# Antibody Fv design against a Verrucomicrobiales VapC family toxin

The target was a type II toxin-antitoxin system VapC family toxin from Verrucomicrobiales.

Target sequence: MDYLLDTHTLLRALFEPTKLGKKTRKLIEDTLNSIHVSPISYWEISLKHGLGKLILPKTDPSEIPQACRDQGFTASPASADVLSTFHQLPVNADHRDPFKRLIIWQAIQNGHALVSRDRSMAFYIDHGLKLAK

Starting Fv, numbered sequentially along each chain: VH: DVKLVESGGGLVKLGGSLKLSCAASGFTFSKYHMSWVRQTPEKRLELVAVIYKDGDKIYYPDTVKGRFTISRDNAQNTLYLQMSSLKSEDTALYYCAREDYFFVFAMEYWGQGTTLTVSS VL: DVVMTQTPLSLPVSLGDQASISCRSSQSPKDIDAIKNLHWYLQKPGQSPKLLIYKESLRFSGVPDRFSGSGSGTDFTLKISRVEAEDLGVYFCSQLYGDQETFGGGTKLEIK

This is the structural model for those sequences.
Amino acid sequence: MDYLLDTHTLLRALFEPTKLGKKTRKLIEDTLNSIHVSPISYWEISLKHGLGKLILPKTDPSEIPQACRDQGFTASPASADVLSTFHQLPVNADHRDPFKRLIIWQAIQNGHALVSRDRSMAFYIDHGLKLAK
Amino acid sequence: DVKLVESGGGLVKLGGSLKLSCAASGFTFSKYHMSWVRQTPEKRLELVAVIYKDGDKIYYPDTVKGRFTISRDNAQNTLYLQMSSLKSEDTALYYCAREDYFFVFAMEYWGQGTTLTVSS
Amino acid sequence: DVVMTQTPLSLPVSLGDQASISCRSSQSPKDIDAIKNLHWYLQKPGQSPKLLIYKESLRFSGVPDRFSGSGSGTDFTLKISRVEAEDLGVYFCSQLYGDQETFGGGTKLEIK
Repeated sequence: MDYLLDTHTLLRALFEPTKLGKKTRKLIEDTLNSIHVSPISYWEISLKHGLGKLILPKTDPSEIPQACRDQGFTASPASADVLSTFHQLPVNADHRDPFKRLIIWQAIQNGHALVSRDRSMAFYIDHGLKLAK
Repeated sequence: DVKLVESGGGLVKLGGSLKLSCAASGFTFSKYHMSWVRQTPEKRLELVAVIYKDGDKIYYPDTVKGRFTISRDNAQNTLYLQMSSLKSEDTALYYCAREDYFFVFAMEYWGQGTTLTVSS
Repeated sequence: DVVMTQTPLSLPVSLGDQASISCRSSQSPKDIDAIKNLHWYLQKPGQSPKLLIYKESLRFSGVPDRFSGSGSGTDFTLKISRVEAEDLGVYFCSQLYGDQETFGGGTKLEIK
């Protein structure tokens, strides 16, 4: 099964795995699953860190791609087609974060199930999003 | 076997200077962040300094910032702490610690420590 | 700045008792998303501190399963289900916030 992590779930998987919840932790640790990471998450982390809005434990954001590789996570590119068609994702007044919306769009277009605890993701199920259970 | 051996401790007068060394062996030194942690006479533990594996990022708490300099020589597998403008509050047992690789973020291995005594 | 408050300062026990040690951290500013890691160390008499539990509840290599860690929000607990003689010493919690590691004041586990 192919899963895409949202940025919050990625950060928990790397830095706070005990806060994932048992079901999500088992999903990520199961070697039969392919766990994907979006470049949008790397950009979000680097941007927020540089602004002082995200504090990481003894980690520079440039170390995160290698940490993901060491965990066996797959780099999942955001293609030009994904990026250039992002406008087709309907706008939810309660969910305007462009990083999260791009990650959602990537998951829809690539057929990946999104791993997220954000309740606003339910809006996107009607627009083709699969959510990890 | 991971081994960390601190040296260079001693008795120093107020306002004096001293350099501590930590010889590391049993692991690829250049892959790990390293730190100095001290234990006061009251047995409290305090972070003194952190240096990243490439030496490109360094952190000091305010209590030592501007007075202490952490450095590393990855070719010689040695960590250093240069201390100056020493105060009585700097009297402590100084440990060298290896920060674990990315997934633990804790001080897995500690040396035996070297004692600094600052006298008036 | 992170402040760690550790209780009790001294915990007298009989061998075989359950022991529970508490650690409380200060809250982060709400406008900053901070990922904080909480760890537990044991310093036996005459020894350096040794890592026991990392990231709140994960046992470090070689640590017996009678040790367990838990936490919620800013409150954290270390439990020892049945105290053995080799468990005696001083327990420290710590929290990593960015590059800053802050230690609690310690809890001495000792025989009644």

All structures and binding effects described here were computed, not measured.

## Step 1: VL D33->S

VL D33 rested against target L54 and made backbone hydrogen bonds with target K53 and I55. Serine was disfavored by the calculation. The backbone bonds survived, but the L54 contact disappeared, as did the VL D31 salt bridge to target K53 and the VL N37 contact with target P57. Serine was probably too short to support the loop against L54.

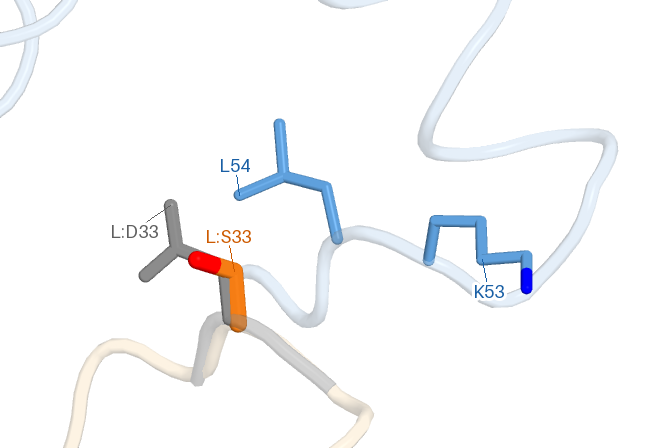
VL D33->S near target K53 and L54, with the old side chain gray, the new one orange and target residues blue. Only one of the repeated predictions is pictured each time, with dashes for its possible hydrogen bonds; the text counts only contacts that most of the models share.

## Step 2: VH F103->V

VH F103 only grazed target A67 and Q71. Valine nevertheless brought a large predicted loss, and the complex could not be modelled reliably. Such light contacts do not explain this, though the ring may have helped shape CDR-H3.

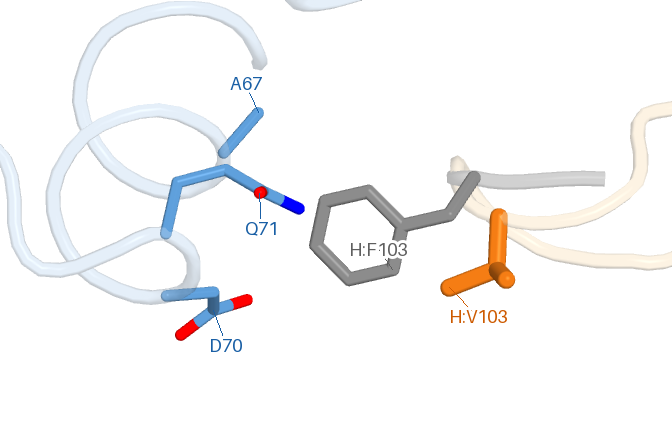
VH F103->V beside target A67, D70 and Q71.

## Step 3: VL I35->P

VL I35 nestled among target L11, F15, E16 and P57 and hydrogen-bonded to target I55 through the backbone. Proline was strongly disfavored in silico, leaving no dependable binding geometry. It lacks a backbone NH and has less reach, so it likely disturbed both the pairing and the hydrophobic fit.

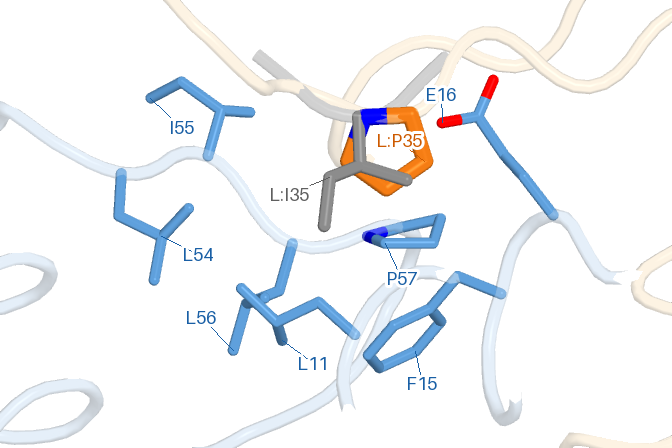
VL I35->P among target L11, F15, E16 and L54 to P57.

## Step 4: VH K53->Q

VH K53 formed a salt bridge with target E63. The edit was predicted to diminish binding sharply. Glutamine only brushed E63, and the VL D31 salt bridge and VL N37 contact with target P57 also vanished. Removing the positive charge opposite E63 plausibly contributed.

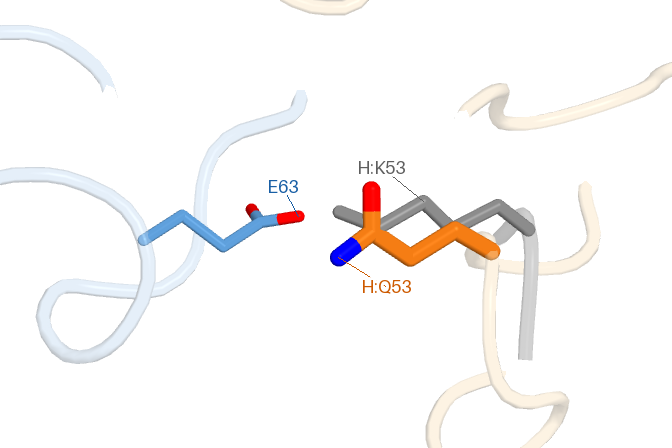
VH K53->Q opposite target E63.

## Step 5: VL D31->I

VL D31 paired with the positive charge of target K53. Isoleucine underperformed badly in silico, and the Fv's placement became uncertain. A hydrophobic side chain offers lysine no charge partner, which may account for the loss.

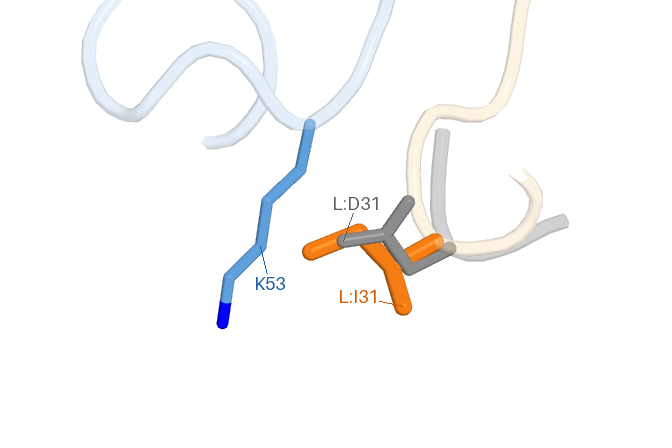
VL D31->I next to target K53.

## Step 6: VL A34->V

VL A34 lay against target I55. Valine left predicted binding about the same and was not kept. It still touched I55, suggesting room for a slightly larger group. VL I32 gained contact with target K53, while the VH K53 salt bridge dropped out, so that bridge alone may not explain step 4.

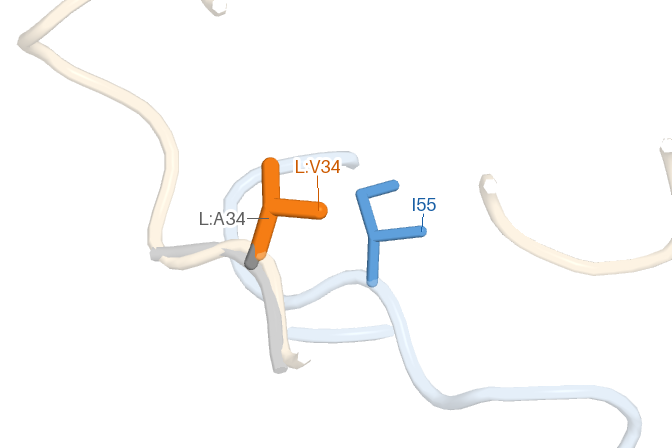
VL A34->V beside target I55.

## Step 7: VH Y101->R

VH Y101 made marginal contact with target D70. The calculation was essentially indifferent to arginine, and tyrosine stayed. Despite the nearby acid, arginine found no lasting partner on the target, so its charge apparently went unused.

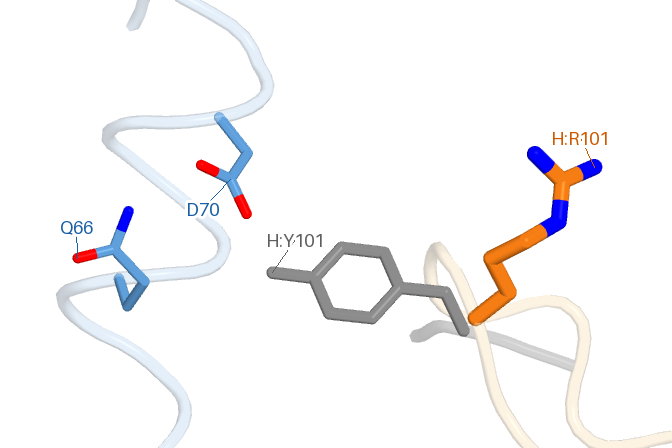
VH Y101->R near target Q66 and D70.

## Step 8: VH F105->D

VH F105 leaned on target F15. Aspartate produced a large predicted loss, with no trustworthy model of the complex. A negative charge was probably costly to bury beside the hydrophobic F15.

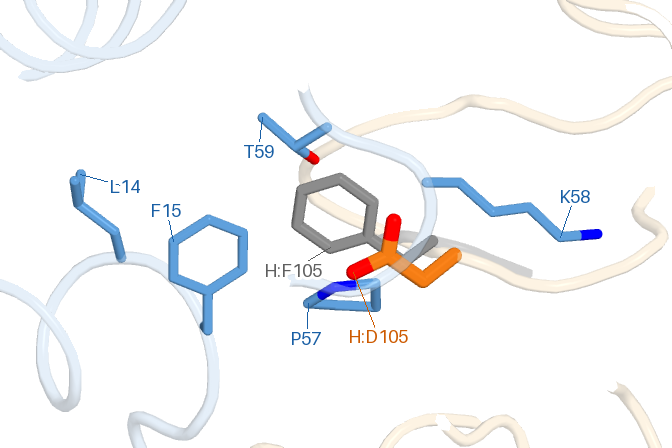
VH F105->D near target L14, F15, P57, K58 and T59.

## Step 9: VL L96->I and VL D99->E

VL L96 sat against target P57 and K58, while VL D99 just skimmed K58. Together the edits were neutral in silico, and neither was retained here. Isoleucine kept leucine's contacts and the longer acid still hardly reached K58, consistent with conservative substitutions.

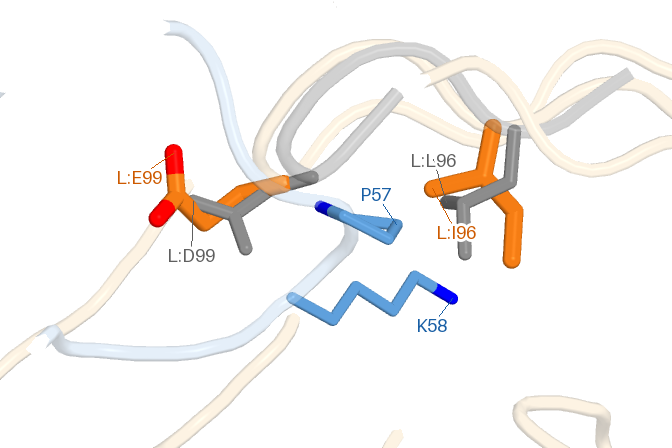
VL L96->I and VL D99->E by target P57 and K58.

## Step 10: VH Y52->Q and VL Y97->I

VH Y52 covered target K58 and T59 and hydrogen-bonded to the T59 backbone, while VL Y97 contacted target I55. The calculation strongly disfavored the pair and gave no convincing bound arrangement. Losing aromatic surface likely mattered, but this step could not separate the edits.

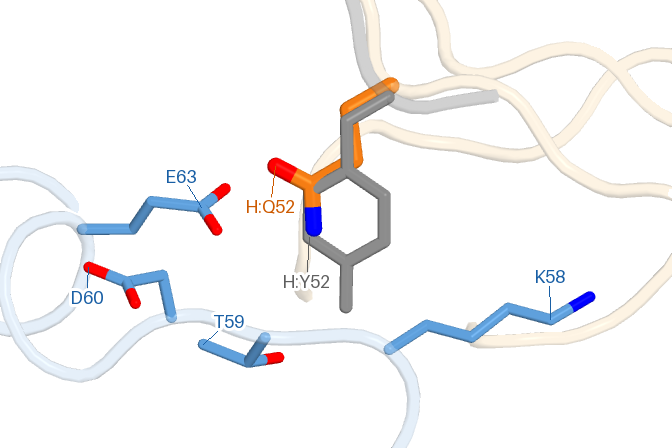
VH Y52->Q, with the variant overlaid on the earlier design's pose, near target K58, T59, D60 and E63.

## Step 11: VL D33->Y and VL L96->I

VL D33 touched target L54 and paired with the backbone of target K53 and I55, while VL L96 contacted target P57 and K58. The combination was predicted to boost binding and became the best design so far.

Tyrosine preserved the aspartate's contacts, reached target H8 and L11, and hydrogen-bonded to H8. Isoleucine again matched leucine's contacts. Filling space that aspartate and serine left empty is the likelier explanation, although neither edit was tested alone.

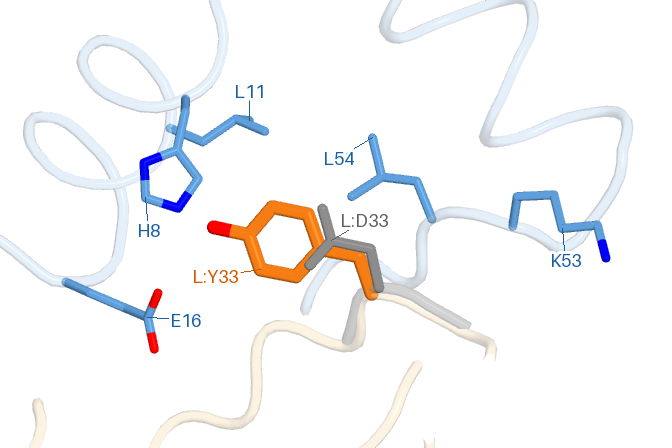
VL D33->Y among target H8, L11, E16, K53 and L54.

## Step 12: VH K53->R and VL I96->P

VH K53 was salt-bridged to target E63, and VL I96 lay against target P57 and K58. The variant was computed to be on a par with the best design so far and was set aside.

Arginine maintained the bridge, suggesting that either basic residue could serve, while proline kept only P57. VH F102 gained target Q66, but VH Y52 lost its packing against target K58 and VL N37 its packing against P57. These shifts may have balanced out.

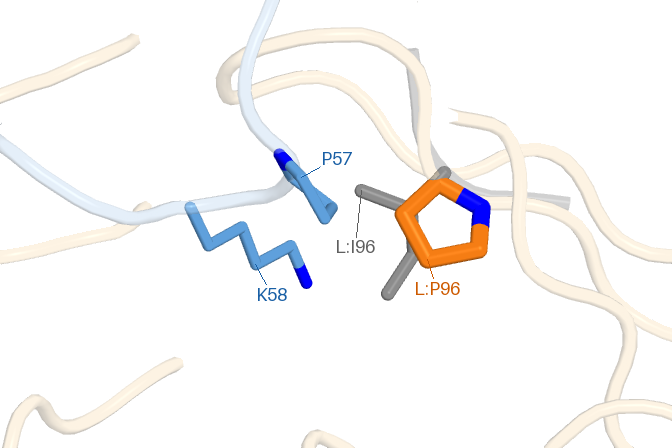
VL I96->P beside target P57 and K58.

## Step 13: VH F105->N

VH F105 made a hydrophobic contact with target F15. Asparagine outperformed it in silico and was carried forward. The amide gave up F15 and hydrogen-bonded to the backbone of target P57. Unlike the similarly sized aspartate of step 8, asparagine is neutral and can donate a hydrogen bond, which probably explains their opposite outcomes.

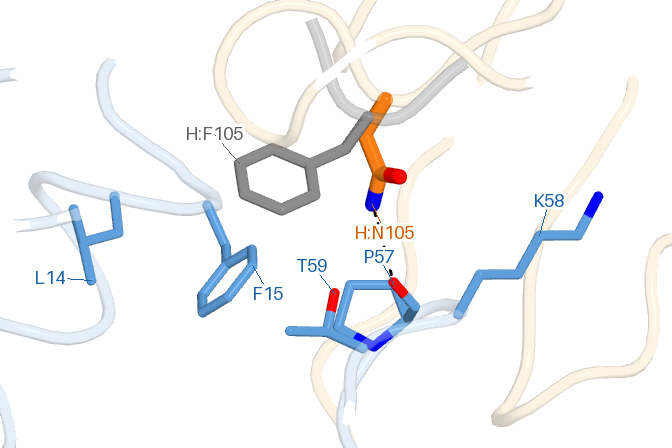
VH F105->N near target L14, F15, P57, K58 and T59.

## Step 14: VL Y97->I

VL Y97 lay alongside target I55. Relative to the best design so far, isoleucine was predicted to diminish binding greatly. It scarcely reached I55, while VH F102 lost target F15 and VL Y33 lost target L11. The ring seemed to brace the surrounding interface, so this edit may also have contributed in step 10.

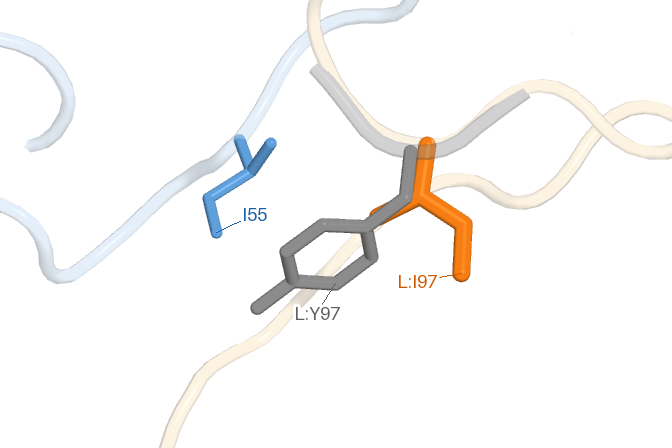
VL Y97->I next to target I55.

## Step 15: VH F102->I

VH F102 now contacted target L14, F15, A67 and Q71. Isoleucine yielded a predicted gain and was kept. It settled against target F15 and T59, while VH F103 gained firm contact with target A67 and D70. The smaller side chain probably made room for the neighboring ring.

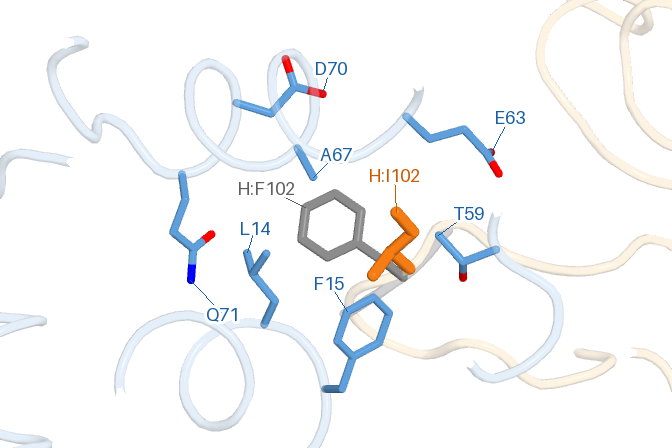
VH F102->I among target L14, F15, T59, E63, A67, D70 and Q71.

## Final design

The overall best carried VL D33->Y, VL L96->I, VH F105->N and VH F102->I. It far outperformed the start in silico, and its interface was confidently predicted.

Final sequence: VH: DVKLVESGGGLVKLGGSLKLSCAASGFTFSKYHMSWVRQTPEKRLELVAVIYKDGDKIYYPDTVKGRFTISRDNAQNTLYLQMSSLKSEDTALYYCAREDYIFVNAMEYWGQGTTLTVSS VL: DVVMTQTPLSLPVSLGDQASISCRSSQSPKDIYAIKNLHWYLQKPGQSPKLLIYKESLRFSGVPDRFSGSGSGTDFTLKISRVEAEDLGVYFCSQIYGDQETFGGGTKLEIK

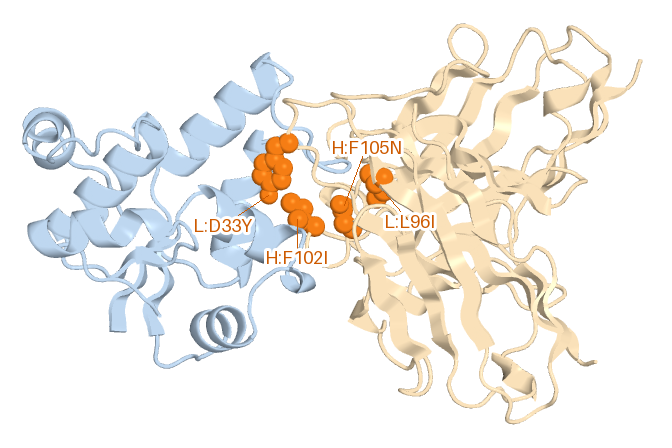
The final complex, with the target pale blue, the Fv pale orange and side chains that differ from the start as orange spheres.

## What the target wants from a binder

The predictions favored gripping the target's K53 to T59 loop through backbone hydrogen bonds, made by VL Y33, I35 and G98 and by VH Y52 and N105. Around these, they favored an aromatic at VL 33 facing target H8 and L54, isoleucine at VL 35 against target L11 and F15, and tyrosine at VL 97 against target I55. In CDR-H3, the preferred arrangement was a branched aliphatic at VH 102, a ring at VH 103 against target L14, A67, D70 and Q71, and a neutral amide at VH 105.

The modelled charge pairs placed a basic VH 53 opposite target E63, and VH E99 and VL E101 opposite target K58. Aspartate at VL 31 was also preferred to isoleucine, although its salt bridge was absent from the final model.

The calculations argued against proline at VL 35, an acid at VH 105, a neutral residue at VH 53, and smaller side chains at VL 33, VL 97 or VH 103.